Mutating a nanobody against a sulfurtransferase

The target is a sulfurtransferase from Thermodesulfobacteriota.

Target sequence: MISHYLELNGKRYLLSDNYQLLDLTSWDFQIRDYIARQLNLKLSDDHVKVIELIRRSYEQREKHPFVRVVTADMAREMGPEKGTMRYFYGLFPKGIHQAFQLAGLPMQGFCF

Starting nanobody, numbered sequentially rather than by an antibody scheme: EVQLVESGGGLVQAGGSLRLSCVASGITIGKAFLAWYRQPPGNERDWVATIIEDLTYYADSVKGRFTVSRDNAKNTLYLQMNSLEPEDTATYYCWDMEKDIWGQGTLVTVSS

Co-folded model of the target and the binder:
């Protein structure tokens, strides 16, 4: 695996060639936004809310959440009309792994 | 058991067209959250397109050339590929994003 450091406002981040954050404890809004730009994804407020829901779920369970867990959390925090698979995949049309990458979660057992 | 089976791949000249099919069993394709991905030889899987109810999303590299659609009566997802280029050479997969079920893929080879 090839990795490199990126520096943003005096803070260093360790990234893979495909912009995966390799030290998830360093995650913050700066690296989130940098990764989003590299992926050509413009983050709305709702993108940010979902990314943070995913991070909280992972921190509680030490396991990547299934999409149904994420949409249940979205329904609770963003309202039932936004807590849907349709709304989730409208934000992340590549699938949940796109949201995991933006959330700085470790890569799962299959490559995308 | 949920099963997705791709077909329609083959050898085609650059500039040509091909239509891929993904036949589903065990799910209703009109209600599913579906994507096409492709894996070029020796590379990771790349996102191609997503269809969610009446919404469609495309990778920039295929936008305007590829069209995703479905036929609910045949429980089949289609990928129409026009103006094919050698860079489109890959094994193409359909994916049920909610159930995390992949087909076995169909190979498309675009020769110059």
């Amino acid at each position: 695996m090839i990795s490199h450091y990126l520096e943003l406002n005096g803070k260093r981040y360790l990234l893979s060639d495909n912009y995966q954050l390799l030290d998830l404890t360093s995650w913050d809004f700066q690296i989130r936004d940098y990764i989003a730009r590299q992926l050509n994804l413009k983050l709305s407020d709702d993108h940010v809310k979902v990314i943070e829901l995913i991070r909280r779920s992972y921190e509680q369970r030490e396991k990547h959440p299934f999409v149904r867990v994420v949409t249940a959390d979205m329904a609770r925090e963003m309202g039932p009309e936004k807590g849907t698979m349709r709304y989730f995949y409208g934000l992340f049309p590549k699938g949940i792994h796109q949201a995991f990458q933006l959330a700085g979660l470790p890569m799962q057992g299959f490559c995308f | 058991e949920v099963q997705l089976v791709e077909s329609g791949g083959g050898l085609v000249q650059a500039g040509g067209s091909l239509r891929l099919s993904c036949v589903a069993s065990g799910i209703t394709i009109g209600k599913a959250f579906l994507a096409w991905y492709r894996q070029p030889p020796g590379n990771e899987r790349d996102w191609v397109a997503t269809i969610i109810e009446d919404l469609t999303y495309y990778a920039d590299s295929v936008k305007g050339r590829f069209t995703v659609s479905r036929d609910n009566a045949k429980n089949t997802l289609y990928l129409q590929m026009n103006s094919l280029e050698p860079e489109d050479t890959a094994t193409y997969y359909c994916w049920d994003m909610e159930k995390d079920i992949w087909g076995q893929g169909t190979l498309v080879t675009v020769s110059s």

All structures and binding effects described here are inferred by computation, and none is measured.

Trial 1. What happens when the starting nanobody takes F33L/W95Y, in CDR1 and CDR3?

Result: The pair is predicted to diminish binding greatly. Originally, binder F33 rests against target M85, R86 and Y89, and binder W95 against target F112. The variant cannot be placed reliably on the target. Both replacements are smaller and may cover less surface, but their effects are not separated here.

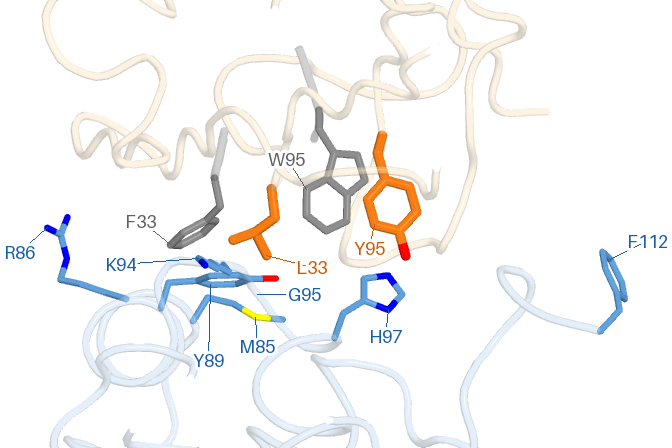
F33L/W95Y near target M85, R86, Y89 and F112, with old side chains gray, new ones orange and target residues blue. In every panel, a dashed line is a polar contact in that particular model; the text counts only contacts that most of the models share.

Trial 2. How does I52W/E98Y, in CDR2 and CDR3, compare with the start?

Result: It comes out far behind in the prediction. Binder I52 lies against target R86 and Y89, while binder E98 touches target M85 and forms a salt bridge with R68. No dependable arrangement emerges for the variant. Crowding by tryptophan or loss of the negative charge could be responsible.

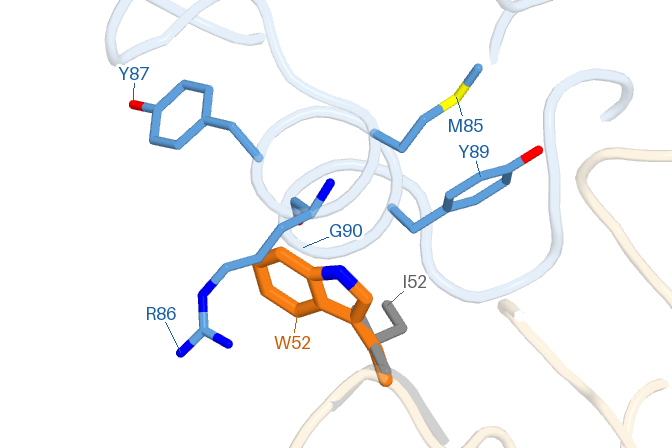
I52W overlaid on the earlier design's pose, near target R86 and Y89.

Trial 3. What does D54L/Y57N do in CDR2?

Result: A large drop in binding is predicted. In the start, binder D54 pairs with the positive charge of target R86, and binder Y57 covers target G90 and P93. Leucine cannot form a salt bridge and asparagine offers less surface, though the variant's own contacts are uncertain.

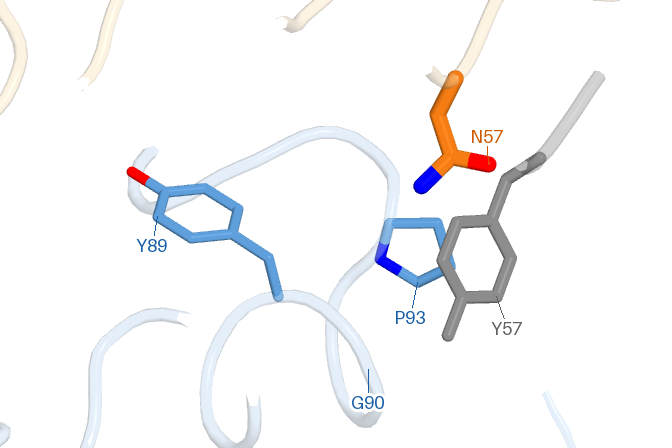
Y57N beside target Y89, G90 and P93.

Trial 4. How does the single CDR3 mutation W95Q fare?

Result: It falls far behind in the prediction. The binder's tryptophan contacts target F112, whereas the glutamine variant has no trustworthy placement. A flexible polar side chain is probably a poor substitute for this broad aromatic surface.

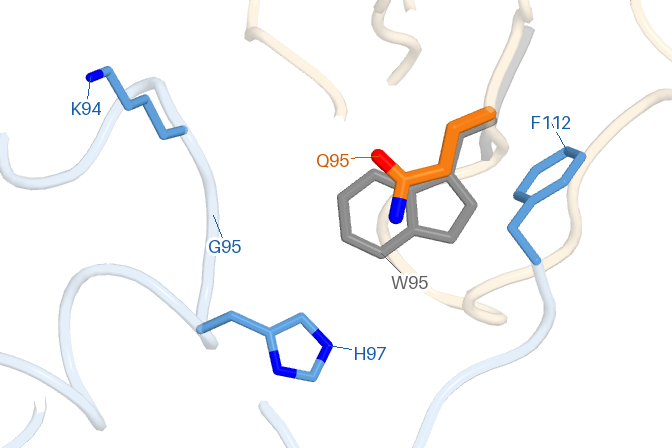
W95Q with target K94, G95, H97 and F112.

Trial 5. What follows from E53D/L55F in CDR2?

Result: These mutations are predicted to diminish binding sharply. Both original binder residues touch target R86, and E53 also forms a salt bridge with it. The new complex is too uncertain to interpret. Aspartate keeps the charge with less reach, and phenylalanine adds bulk, so either might disturb the fit around the arginine.

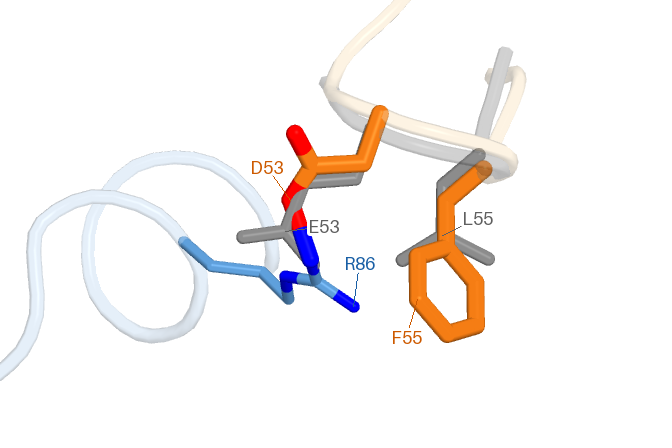
E53D/L55F next to target R86.

Trial 6. What is the effect of Y57H in CDR2?

Result: The variant comes out behind in the prediction. The binder's tyrosine touches target G90 and P93, but histidine reaches only P93. Binder E53 also stops packing against target R86. These losses may contribute, although contacts alone do not establish the cause.

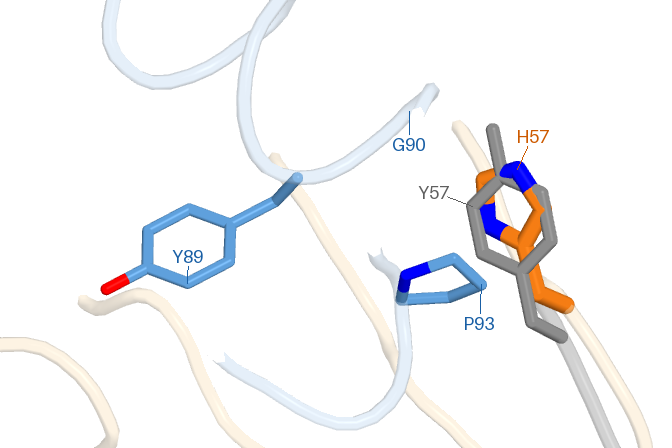
Y57H near target Y89, G90 and P93.

Trial 7. How does the nanobody respond to F33N/I52L, in CDR1 and CDR2?

Result: Predicted binding diminishes greatly. Binder F33 and I52 both lean on target R86 and Y89, with F33 also reaching target M85. The variant has no reliable pose. Trading an aromatic ring for a small amide is a plausible cause, but leucine's different branching could also matter.

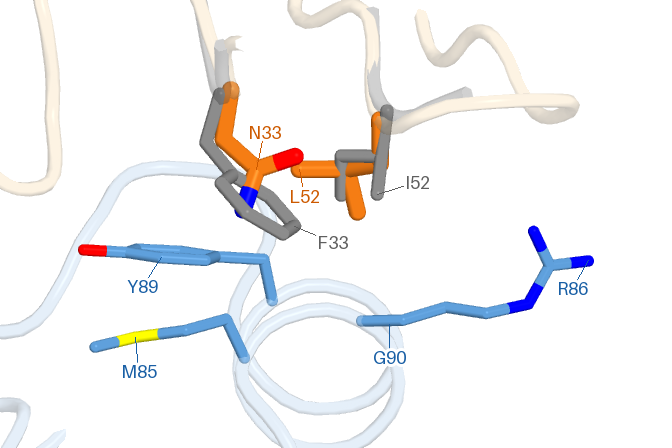
F33N/I52L overlaid on the earlier design's pose, beside target M85, R86 and Y89.

Trial 8. Where does T50Y, in CDR2, leave the design?

Result: Far behind in the prediction, so the start remains the best design so far. Binder T50 sits against target P93 and hydrogen-bonds to its backbone. The variant's contacts are unresolved, but tyrosine is probably too long to position its hydroxyl in the same way, and its ring may crowd the target loop.

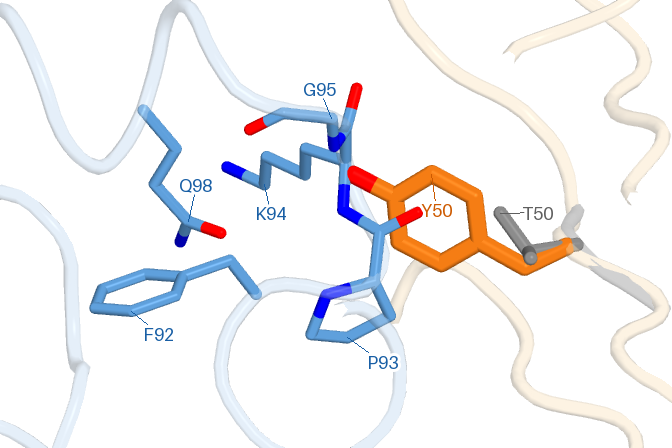
T50Y overlaid on the earlier design's pose, near target F92, P93 and K94.

Trial 9. What does Y57P do in CDR2?

Result: It is predicted to boost binding and becomes the best design so far. The binder's proline keeps the contact with target P93 but loses G90, and binder L55 no longer rests on target R86. The contacts do not explain the gain, since histidine also keeps only P93. Proline may restrain the binder's backbone in a useful shape while offering a compact nonpolar surface.

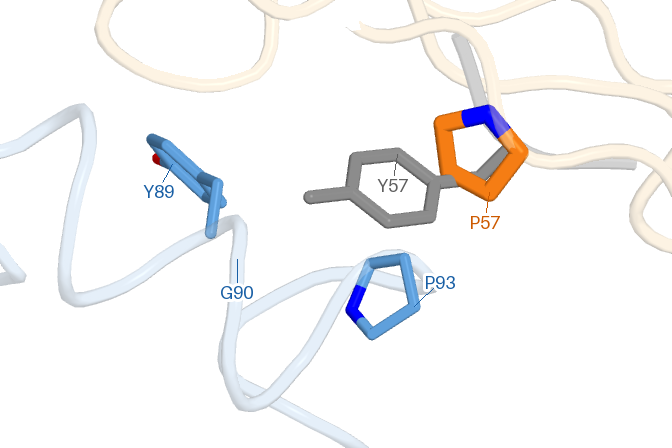
Y57P with target Y89, G90 and P93.

Trial 10. With Y57P carried forward, what does F33Y do in CDR1?

Result: The prediction is about level, and F33 is retained. Either ring at this binder position contacts target M85, R86 and Y89. The shared aromatic surface seems to do the work, with little effect from the added hydroxyl.

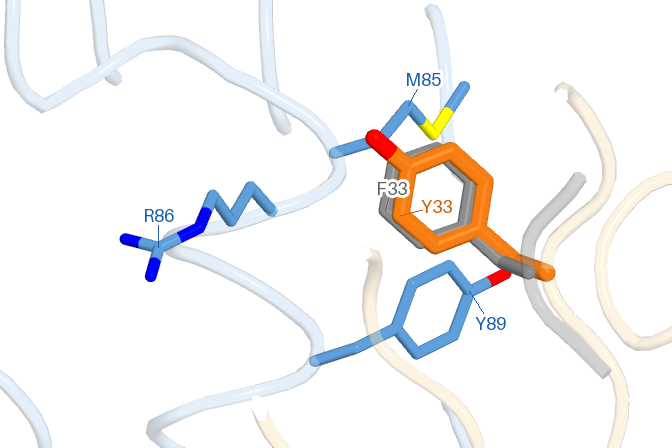
F33Y beside target M85, R86 and Y89.

Trial 11. How does I52A/E53S, in CDR2, affect the Y57P design?

Result: It comes out ahead in the prediction, and both mutations are carried forward. Binder A52 only grazes target R86 and Y89, where isoleucine sat firmly. Binder S53 still touches target R86 but lacks the salt bridge, and binder F33 loses its contact with that arginine. These losses offer no direct explanation, and this trial alone cannot credit either mutation.

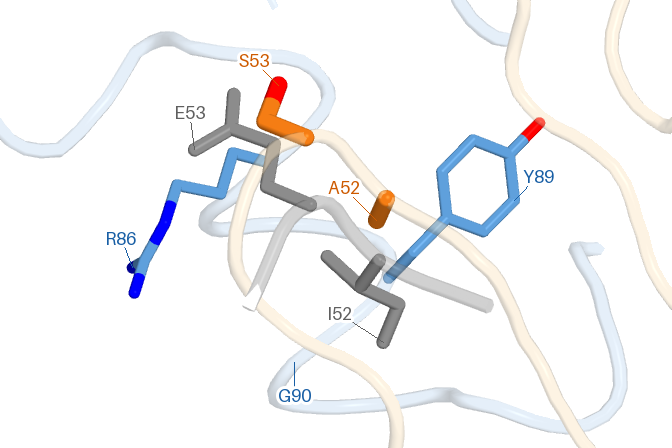
I52A/E53S near target R86, Y89 and G90.

Trial 12. What happens when S53E restores the CDR2 glutamate?

Result: The reversal is predicted to boost binding, making I52A/Y57P the best design so far. Like serine, binder E53 touches target R86 without a salt bridge, though general charge attraction may help. This design differs from that of trial 9 only by I52A, so the gain across the two steps belongs to alanine, which perhaps lets nearby residues settle more comfortably.

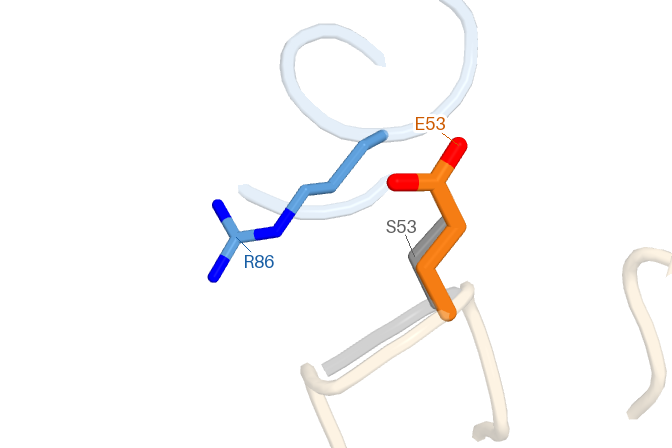
S53E beside target R86.

Trial 13. How does W95Y, in CDR3, fare on the I52A/Y57P design?

Result: It is predicted to diminish binding. In the best design so far, binder W95 lies against target G95 and H97. Tyrosine merely brushes H97, although binder A52 gains firmer contact with target Y89. As with glutamine, the smaller side chain seems unable to replace tryptophan's surface.

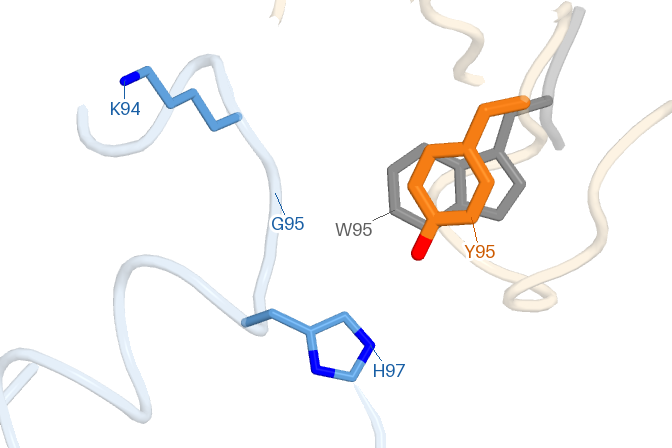
W95Y with target K94, G95 and H97.

Trial 14. What comes of A52V/E98G, in CDR2 and CDR3?

Result: The pair lands far behind in the prediction. Binder V52 meets target R86 and Y89 more fully than alanine does. Binder E53 gains a salt bridge to target R86, and the backbone of binder M97 gains a hydrogen bond to target Y89. However, binder G98 only skims Y89, giving up glutamate's contacts with target M85 and R68, including the R68 salt bridge. That loss may outweigh the gains, though valine could share the blame.

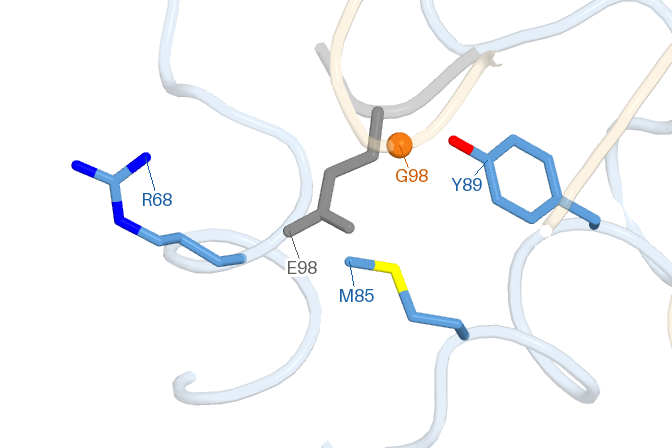
E98G near target R68, M85 and Y89.

Trial 15. What does F33L, in CDR1, do as a single mutation?

Result: It is predicted to diminish binding greatly. Binder F33 now rests on target M85 and Y89, and the leucine variant cannot be positioned with confidence. Since tyrosine is tolerated here, the site appears to need an aromatic ring beyond simple hydrophobicity.

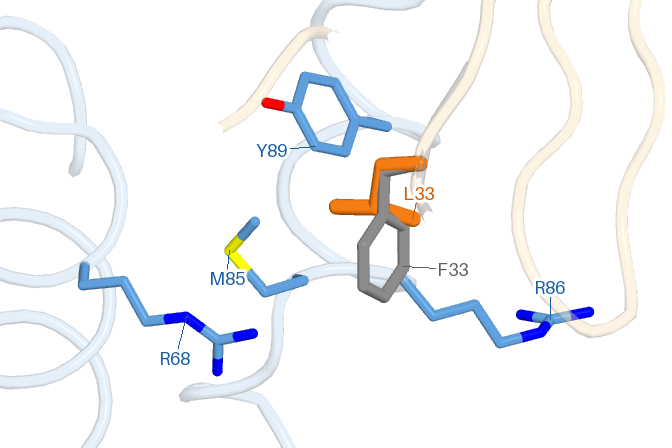
F33L overlaid on the earlier design's pose, near target M85, R86 and Y89.

Trial 16. How does D54V, in CDR2, compare with the best design so far?

Result: The prediction puts it far behind. Binder D54 supplies that design's only salt bridge to target R86. The variant yields no credible arrangement, plausibly because uncharged valine leaves the arginine without its partner.

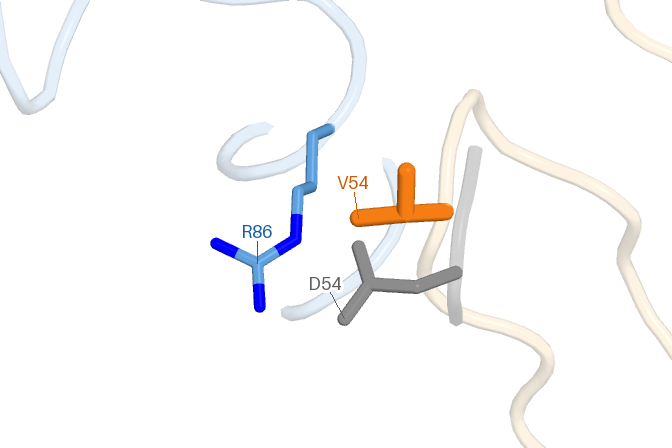
D54V next to target R86.

Trial 17. What is the effect of A52S in CDR2?

Result: Binding is predicted to diminish steeply. Binder A52 makes only glancing contact with target R86 and Y89, and the serine variant's placement is uncertain. Such light contacts do not explain so large an effect. A hydroxyl may be costly to bury here, or it may alter the loop's shape.

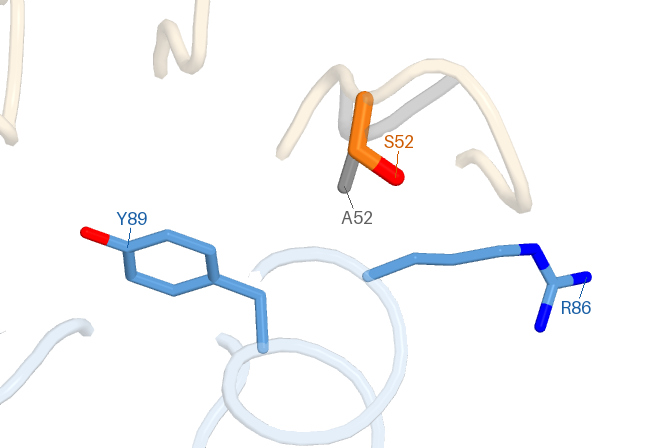
A52S overlaid on the earlier design's pose, beside target R86 and Y89.

The best design overall carries I52A/Y57P. It comes out far ahead of the start in the prediction, with a confidently modelled interface.

Final sequence: EVQLVESGGGLVQAGGSLRLSCVASGITIGKAFLAWYRQPPGNERDWVATIAEDLTPYADSVKGRFTVSRDNAKNTLYLQMNSLEPEDTATYYCWDMEKDIWGQGTLVTVSS

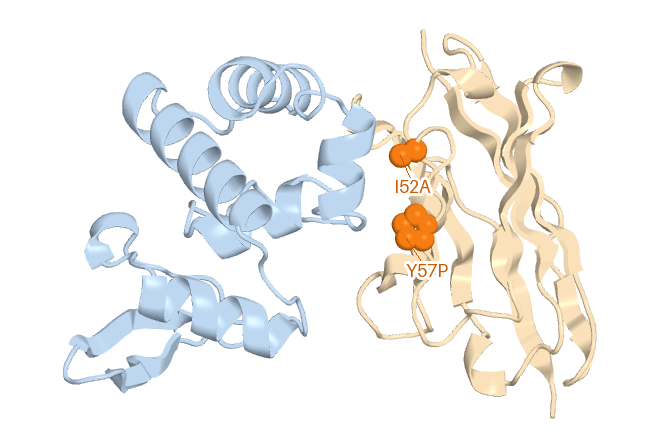
The whole final complex, with the target pale blue, the binder pale orange and side chains that differ from the start as orange spheres.

Against this target, the predictions favor a binder that combines aromatic surfaces with well-placed acids. Binder position 33 suits phenylalanine or tyrosine against target M85 and Y89, and position 95 suits tryptophan against target G95 and H97. Binder D54 and E98 form salt bridges with target R86 and R68 respectively, although E98 is only ever mutated alongside another residue. Glutamate is preferred to serine at binder position 53.

In the binder's CDR2, the predictions also favor compact residues: alanine at 52, with threonine at 50 and proline at 57 both meeting target P93. Untested binder positions complete the modelled interface. Y37 hydrogen-bonds to the backbone of target K94, W47 lies on target P93 and K94, M97 meets target Y89, and R45 and W102 contact target F112.

The predictions argue against removing the binder's acids, losing the ring at 33, shrinking W95, or placing tyrosine at 50, serine at 52 or histidine at 57. Extra contact alone is a poor guide, since both retained mutations boost predicted binding while touching less of the target.